The target is a DUF982 domain-containing protein from Mesorhizobium.

Target sequence: MRDEQFDVPVTIESERTGRRLSVTRTVQAASLLVDKWPNEKRGPKYRAALKAMMDAMEQRRAVGTARRAFTAAAKEAHVFVREGRR

Starting nanobody, numbered sequentially along the chain: QVQLVESGGGLVQVGGSLRLSCVVSGSISSSYYIGWYRQAPGKRREMVADIFDEDMTYYAGSVKGRFTISRDNAKKTSYLQMNNVKPEDTGVYYCRLLSRGLYWGQGTQVTVSS

In silico complex, binder last:
Amino acid sequence: MRDEQFDVPVTIESERTGRRLSVTRTVQAASLLVDKWPNEKRGPKYRAALKAMMDAMEQRRAVGTARRAFTAAAKEAHVFVREGRR
Amino acid sequence: QVQLVESGGGLVQVGGSLRLSCVVSGSISSSYYIGWYRQAPGKRREMVADIFDEDMTYYAGSVKGRFTISRDNAKKTSYLQMNNVKPEDTGVYYCRLLSRGLYWGQGTQVTVSS
């Protein structure tokens, strides 16, 4: 019940390296937000995404809703590439 | 190996105060999330307060203005100051850590007596 799989993957890209990462799970997303997210990119969408991930891991929020919140945080940080396989 | 130990629980009178501590042992990143949660008998565990970075805190509406979360990064310890406690504050209080993993403490009981 601690880690849940997203309904679709969210692909993000490092501004520094251009490397892409497929984000598929709630713990993975939360870890990126806590450990790797640049401080200057931590706005309102970032805060909402972190809370949504924690809530989803407690089954207080649908995983799809949490994934959409993570997508919004990725767009706010300008690292969003796509949702889904392609 | 990361472990969390809560302490400071006990019996407290309505309107009184209590301070909980959560000590993190083991290796964690310099940026980490600490949340305090509570579970009353027969209810789901609920978030009470959390702290991330120096100035990013959140409080559940039911405790805002009465509880204060803080942390001491040098000691890897979070504090929950509980003031003006009410009977509905009774429950087991847990800390939750996110730092390269997700961890729970074992909990500390808080009982508010009338």
């Amino acid at each position: 019940m601690r880690d849940e799989q997203f309904d679709v993957p969210v692909t993000i890209e490092s501004e520094r390296t251009g490397r892409r990462l497929s984000v598929t799970r709630t713990v993975q997303a939360a870890s990126l937000l806590v450990d790797k997210w640049p401080n200057e990119k931590r706005g309102p969408k970032y805060r909402a995404a972190l809370k949504a991930m924690m809530d989803a891991m407690e089954q207080r929020r649908a995983v799809g809703t949490a994934r959409r919140a993570f997508t919004a945080a990725a767009k706010e940080a300008h690292v969003f590439v796509r949702e889904g396989r392609r | 190996q990361v472990q969390l130990v809560e302490s400071g629980g006990g019996l407290v009178q309505v309107g009184g105060s209590l301070r909980l501590s959560c000590v993190v042992s083991g290796s964690i990143s310099s940026s980490y999330y600490i949340g305090w949660y509570r579970q009353a008998p027969g209810k789901r565990r609920e978030m009470v307060a959390d702290i991330f970075d120096e100035d990013m805190t959140y409080y559940a509406g039911s405790v805002k203005g009465r509880f204060t979360i803080s942390r001491d990064n040098a000691k890897k310890t979070s504090y929950l100051q509980m003031n003006n406690v009410k009977p509905e504050d009774t429950g087991v209080y847990y800390c939750r850590l996110l730092s390269r993993g997700l961890y729970w403490g074992q909990g500390t009981q808080v009982t508010v007596s009338s």

All structures here are models, and each verdict on whether an edit helps or harms binding comes from computation rather than measurement.

The first mutant is S31->L + L102->P, in the binder's CDR1 and CDR3. The starting design has no reliable placement on the target, so neither old residue has contacts to describe. The mutant comes out behind in the prediction. It is also unplaced, which leaves the loss unexplained, and the starting design remains the running best.

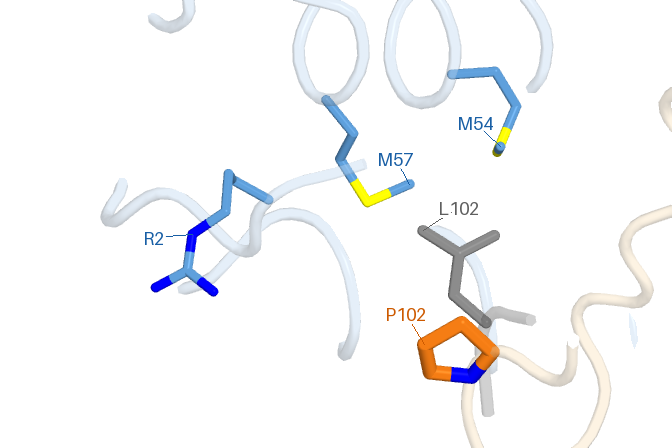
L102->P is shown with target R2, M54 and M57, with the old side chain gray, the new one orange and the target's residues blue. These views use one predicted model apiece and draw its polar contacts as dashes; some don't hold up in repeat predictions, and the text doesn't count them.

S29->M + L98->I + R100->H changes the same two loops, again at positions with no established contacts. This mutant scores below the starting design. The model still cannot settle on a binding mode, so there is no structural basis for blaming any one edit.

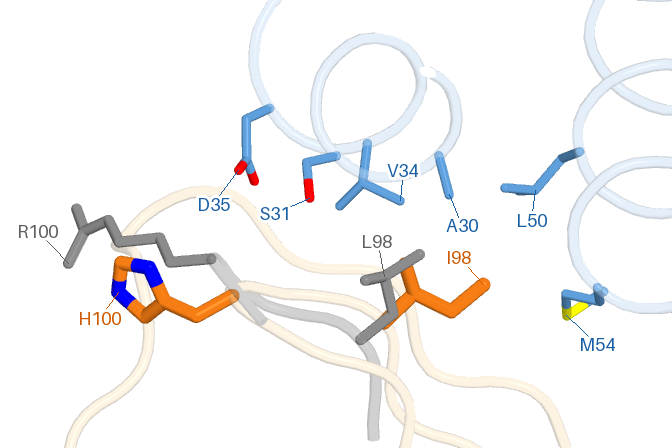
L98->I and R100->H are shown with target A30, S31, V34, D35, L50 and M54.

Y33->W + D53->T alters CDR1 and CDR2 of the still unplaced starting design. The result is a large predicted gain, and this mutant becomes the running best. A well-defined complex now appears, with W33 packed against target M1 and M54 and T53 just grazing target R47. The broad indole ring suits flexible, nonpolar methionines and is the likelier cause, although the two edits arrive together.

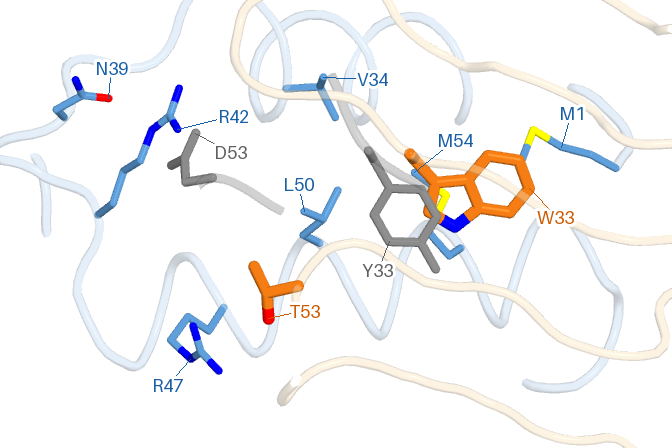
Y33->W and D53->T are shown with target M1, V34, N39, R42, R47, L50 and M54.

Next is S31->N + L98->I + S99->T. In the running best, binder S31 hydrogen-bonds to target R42, L98 lies against target A30 and V34, and S99 brushes target D35. The mutant is expected to be a stronger binder, and all three edits are carried forward. N31 rests on target V34, I98 meets target M1, A30 and M54, and T99 makes a backbone hydrogen bond to target S31. Elsewhere, binder G101 also bonds to that serine through the backbone, R100 packs against target D35, and R44 hydrogen-bonds to target Q59. The beta-branched residues may seat CDR3 better against the helix, but none of the edits is isolated, and L98->I was also part of an earlier loss.

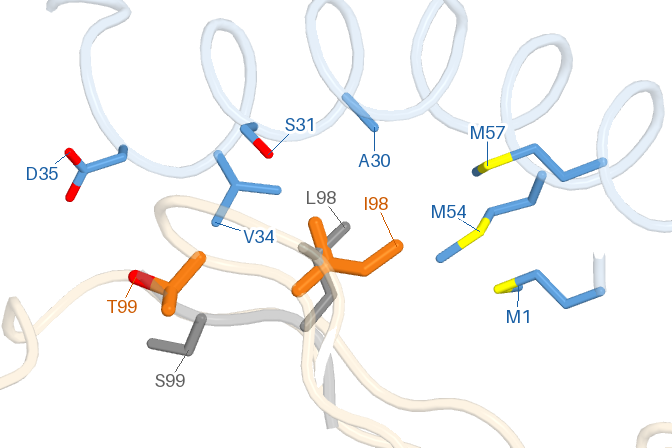
L98->I and S99->T are shown with target M1, A30, S31, V34, D35, M54 and M57.

T99->K + R100->E + G101->D rewrites the middle of CDR3, where T99 and G101 make backbone hydrogen bonds to target S31 and R100 leans on target D35. The mutant falls far behind in the prediction. K99 keeps its backbone bond and adds a salt bridge to target D35, and binder D50 and Y58 pick up contact with target M54. However, E100 only skims target S31, D101 trades the glycine's bond for a faint touch on target V27, and binder R44 loses target Q59. Placing acids near target D35 and removing a flexible glycine probably costs more than the salt bridge returns.

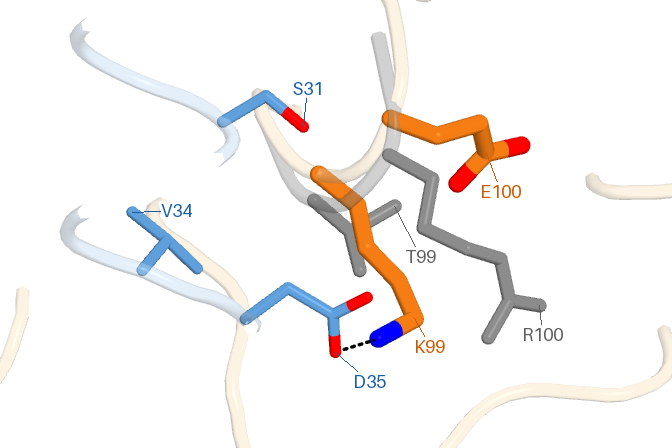
T99->K and R100->E are shown with target S31, V34 and D35.

N31->D + T53->D replaces an asparagine that packs on target V34 and a threonine that by now has no steady contact. The mutant is superior by the score and takes over as the running best. D31 forms a salt bridge with target R42, and D53, the starting residue restored, forms one with target R47. The wider interface shifts too: binder M47 gains target M54 and E58, and Y58 moves from target K51 to R60, while R44 loses target Q59 and F52 loses target Y46. Acids are natural partners for these arginines, but this mutant alone cannot say which pairing helps.

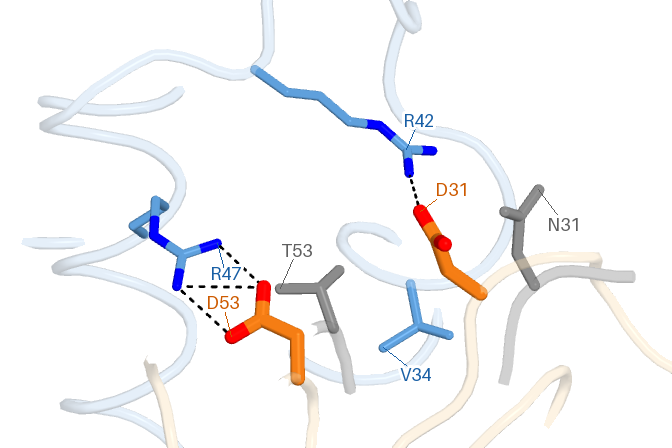
N31->D and T53->D are shown with target V34, R42 and R47.

In D31->Y + W33->G, the outgoing aspartate pairs with target R42, and the outgoing tryptophan now covers target L50 and M54. A large predicted loss follows, and the binder no longer docks in any dependable way. Glycine leaves nothing to fill the space of the indole, which is the most plausible cause, though the bulky tyrosine could contribute.

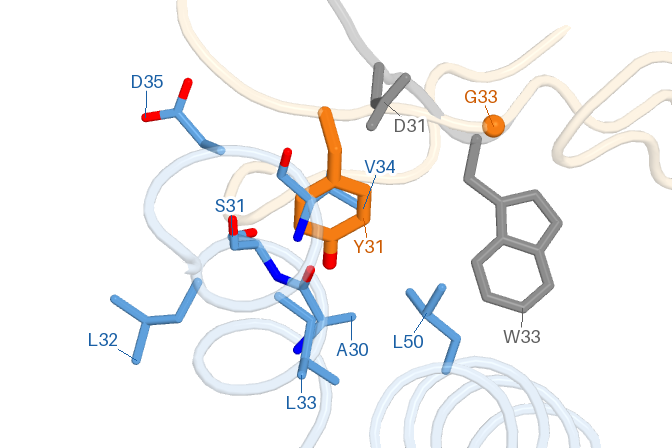
D31->Y and W33->G, laid onto the running best's pose, are shown with target residues A30 through D35 and L50.

W33->Y + M56->A + T99->S reaches all three CDRs. W33 sits on target L50 and M54, M56 on target R47 and L50, and T99 lightly touches target S31, V34 and D35. The mutant scores far below the running best and has no trustworthy pose. Each edit shrinks a side chain, and those at 33 and 56 both take cover away from target L50, so lost nonpolar packing is a reasonable explanation.

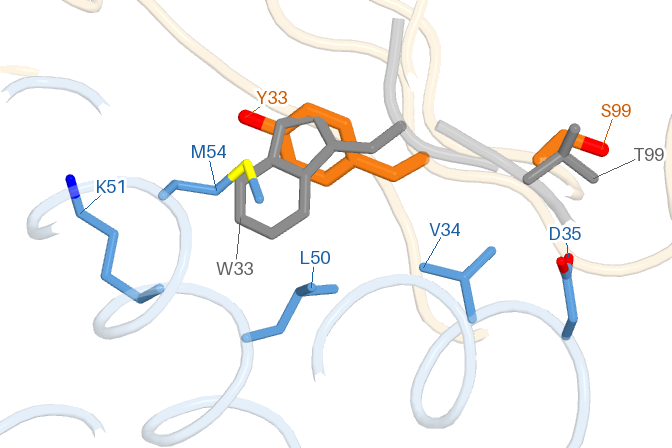
W33->Y and T99->S are shown with target V34, D35, L50, K51 and M54.

R96->K is a single edit at the base of CDR3, where the arginine packs against target M1. The mutant is expected to be a much weaker binder, and its placement becomes uncertain. Since the positive charge is kept, what matters may be arginine's reach or its flat guanidinium group, either against the methionine or in supporting the loop. The modest original contact does not fully account for so large an effect.

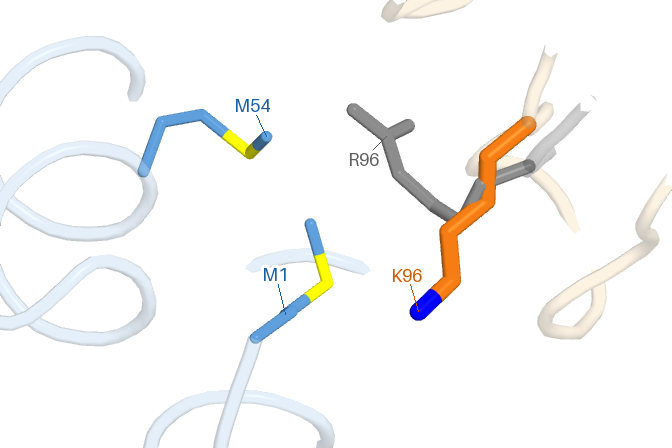
R96->K is shown with target M1 and M54.

Y32->N + D53->K + D55->H changes a tyrosine at the edge of target V34, the aspartate paired with target R47, and a second aspartate that just reaches the same arginine. This mutant is far inferior by the score, with no clear binding mode. Removing both acids and setting a lysine beside target R47 probably turns attraction into repulsion. The share of Y32->N cannot be separated.

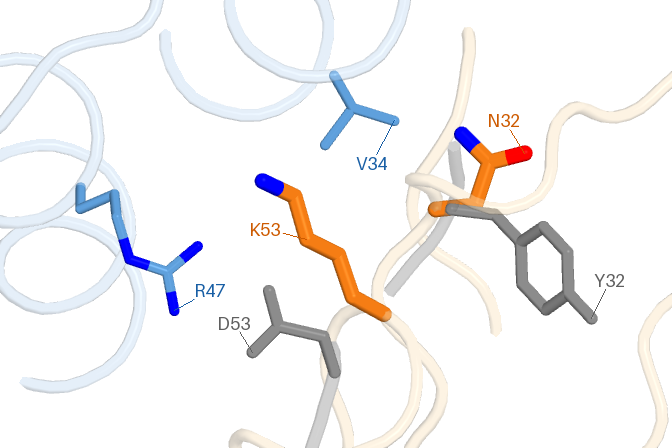
D53->K and Y32->N, laid onto the running best's pose, are shown with target V34 and R47.

F52->N + R100->F replaces a CDR2 ring that lies on target L50 and a CDR3 arginine that, in the running best, both packs against target D35 and forms a salt bridge with it. The prediction puts the mutant far behind and gives it no stable placement. Both edits look chemically mismatched, since a polar amide takes the place facing a leucine and a nonpolar ring takes the place facing a carboxylate. Either could be responsible.

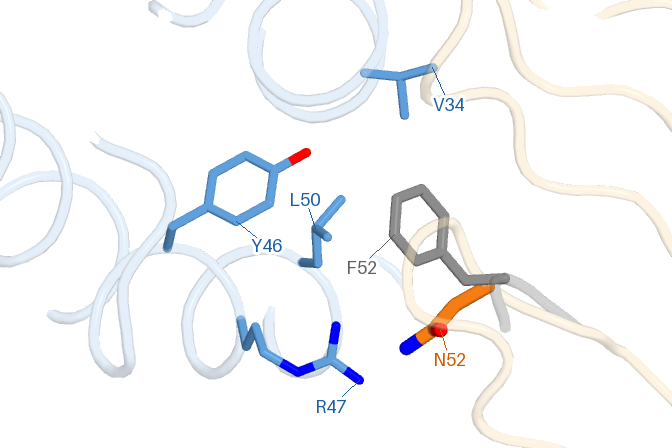
F52->N, laid onto the running best's pose, is shown with target V34, Y46, R47 and L50.

With S29->N + D53->I + M56->W, the old contacts are S29 against target D35, the salt bridge from D53 to target R47, and M56 across target R47 and L50. The outcome is a large predicted loss. The binder still docks, with N29 hydrogen-bonded to target D35, I53 on target V34, and W56 on target Y46 and R47. Binder W33 gains target A30 and M57, and D50 gains target M54, but M47 comes off target M54 and L102 off target M1. The new contacts apparently do not repay the missing salt bridge and the withdrawal of position 56 from target L50.

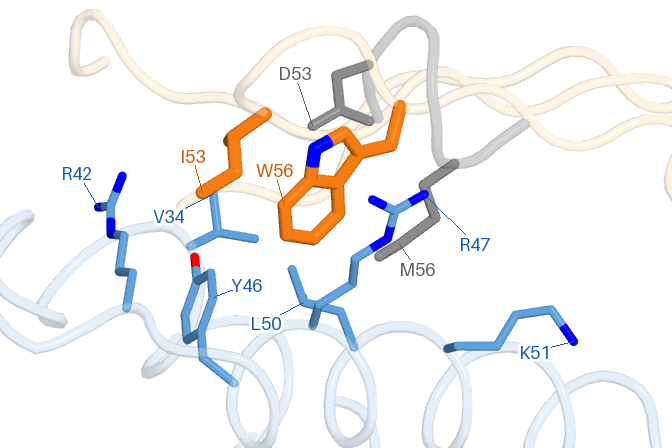
M56->W and D53->I are shown with target V34, R42, Y46, R47, L50 and K51.

Y58->G removes the CDR2 side chain that lies against target R60. On its own, this edit scores far below the running best and leaves the complex undefined. An aromatic ring is a good surface for an arginine to rest on, and glycine offers none. The added backbone freedom may also loosen this end of CDR2.

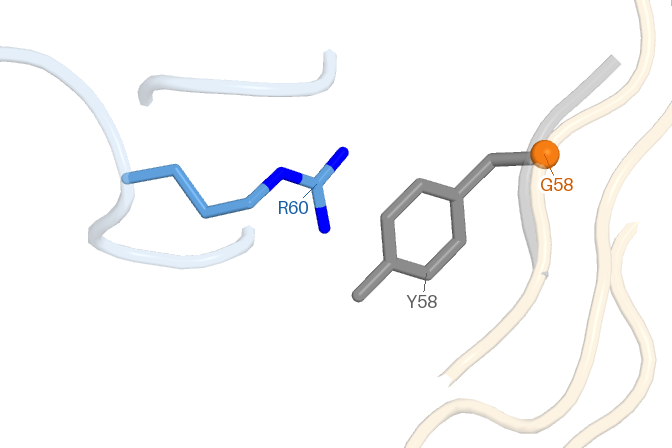
Y58->G, laid onto the running best's pose, is shown with target R60.

S29->Y + Y32->P + R96->G edits residues that touch target D35, V34 and M1, respectively, with Y32 making only a glancing contact. The mutant is expected to be a far weaker binder, and no convincing pose emerges. Losing R96 could be enough, given that even lysine is a poor substitute there. Proline may also distort CDR1, and tyrosine may crowd the space beside target D35.

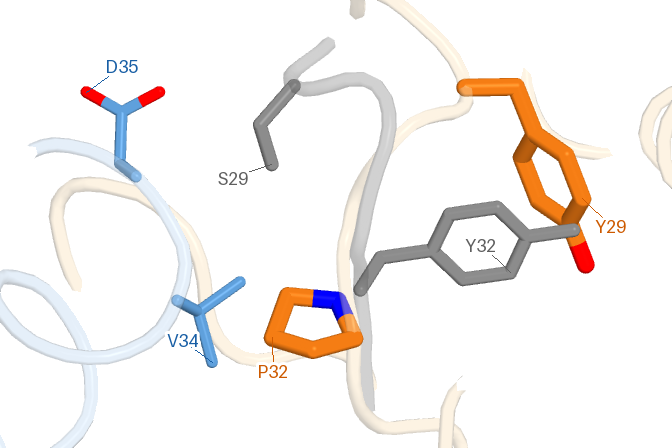
Y32->P and S29->Y, laid onto the running best's pose, are shown with target V34 and D35.

M56->D puts an acid in place of the methionine that spans target R47 and L50. The mutant comes out far behind in the prediction and cannot be placed with confidence. An aspartate near an arginine might seem attractive, but the methionine's role here is packing. A short, charged side chain probably cannot cover the leucine and is costly to bury beside it.

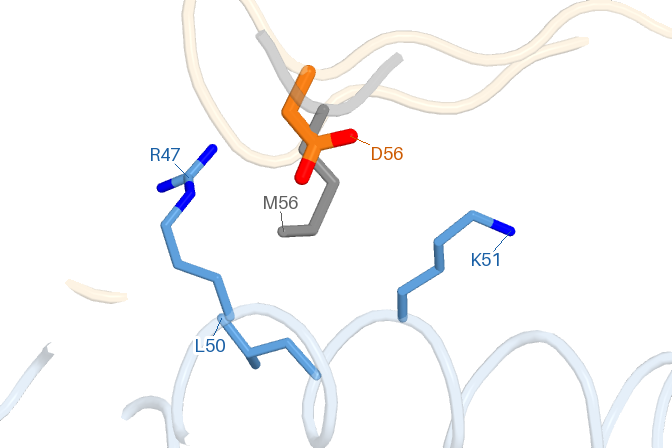
M56->D, laid onto the running best's pose, is shown with target R47, L50 and K51.

W33->Y + Y58->K + T99->S changes the tryptophan on target L50 and M54, the tyrosine on target R60, and the threonine that skims target S31, V34 and D35. By the score it is far inferior, and the binding mode is lost. Lysine would face the like charge of target R60, and tyrosine offers less nonpolar surface than tryptophan. Both mutants that return position 33 to tyrosine lose heavily, but both also carry T99->S and another edit, so the cause is not isolated.

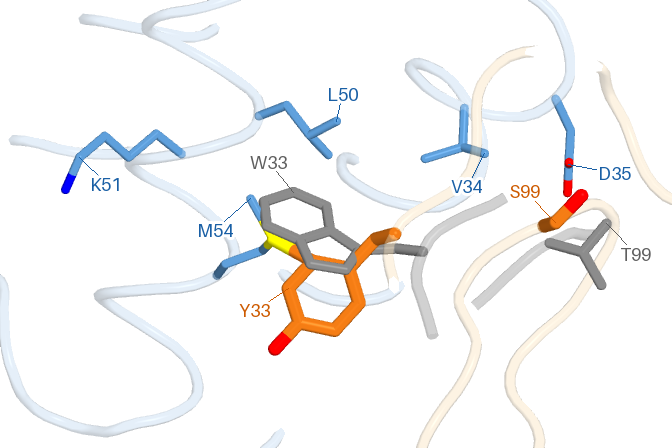
W33->Y and T99->S are shown with target V34, D35, L50, K51 and M54.

D31->N swaps the aspartate paired with target R42 for its neutral amide. The mutant comes out ahead in the prediction and becomes the running best. N31 gives up the salt bridge and packs on target V34 again, perhaps because a neutral group sits more easily beside the valine and the nearby target D35. This mutant differs from the earlier N31 and T53 design only by T53->D, so the predicted gain from N31->D + T53->D can now be assigned to D53.

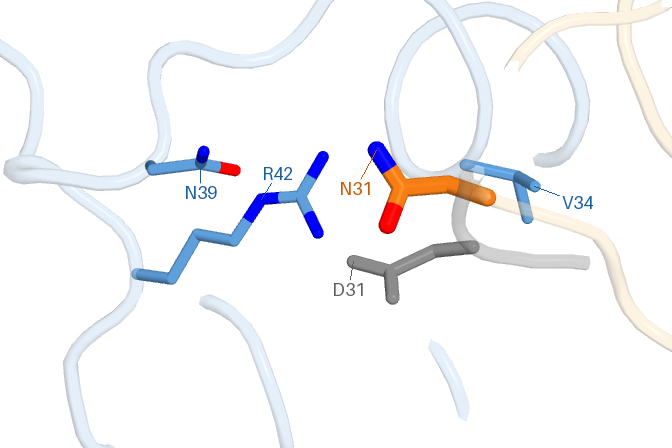
D31->N is shown with target V34, N39 and R42.

That mutant is the best design overall. It amounts to S31->N + Y33->W + L98->I + S99->T on the starting nanobody, has a confidently modelled interface, and is expected to be a much stronger binder than the start.

Final sequence: QVQLVESGGGLVQVGGSLRLSCVVSGSISSNYWIGWYRQAPGKRREMVADIFDEDMTYYAGSVKGRFTISRDNAKKTSYLQMNNVKPEDTGVYYCRLITRGLYWGQGTQVTVSS

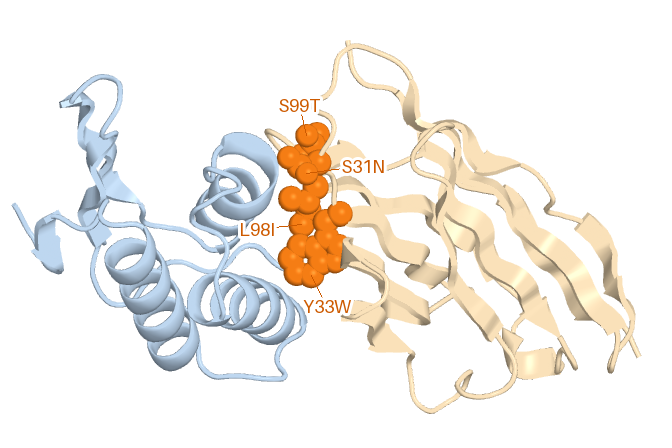
The whole final complex is shown with the target pale blue, the binder pale orange and the side chains that differ from the start as orange spheres.

The predictions favor a binder that covers the nonpolar helical surface formed by target A30, V34, L50 and M54. Tryptophan at binder position 33 is the preferred centerpiece, touching target V34, L50 and M54. Around it, F52 and a flexible, nonpolar M56 cover target L50, I98 meets target A30 and V34, and a neutral N31 rests on target V34. Binder R96, L102 and the framework residues Y37 and W104 gather around target M1, while Y37 also hydrogen-bonds to target E58 and M47 lies on target M54 and E58. Single edits give the firmest support for keeping R96, M56 and Y58, the last as an aromatic partner for target R60.

Among polar contacts, the predictions favor an aspartate at binder position 53 to pair with target R47. They also favor keeping S29 and R100 beside target D35 and T99 with its backbone bond to target S31, although those positions are only tested in combination. They argue against shrinking the side chains over target L50 and M54, putting an acid at binder position 56 or in the middle of CDR3, and facing target R47 or R60 with lysine. An extra salt bridge is no guarantee of a predicted gain: at binder position 31, the neutral amide scores above the acid that pairs with target R42.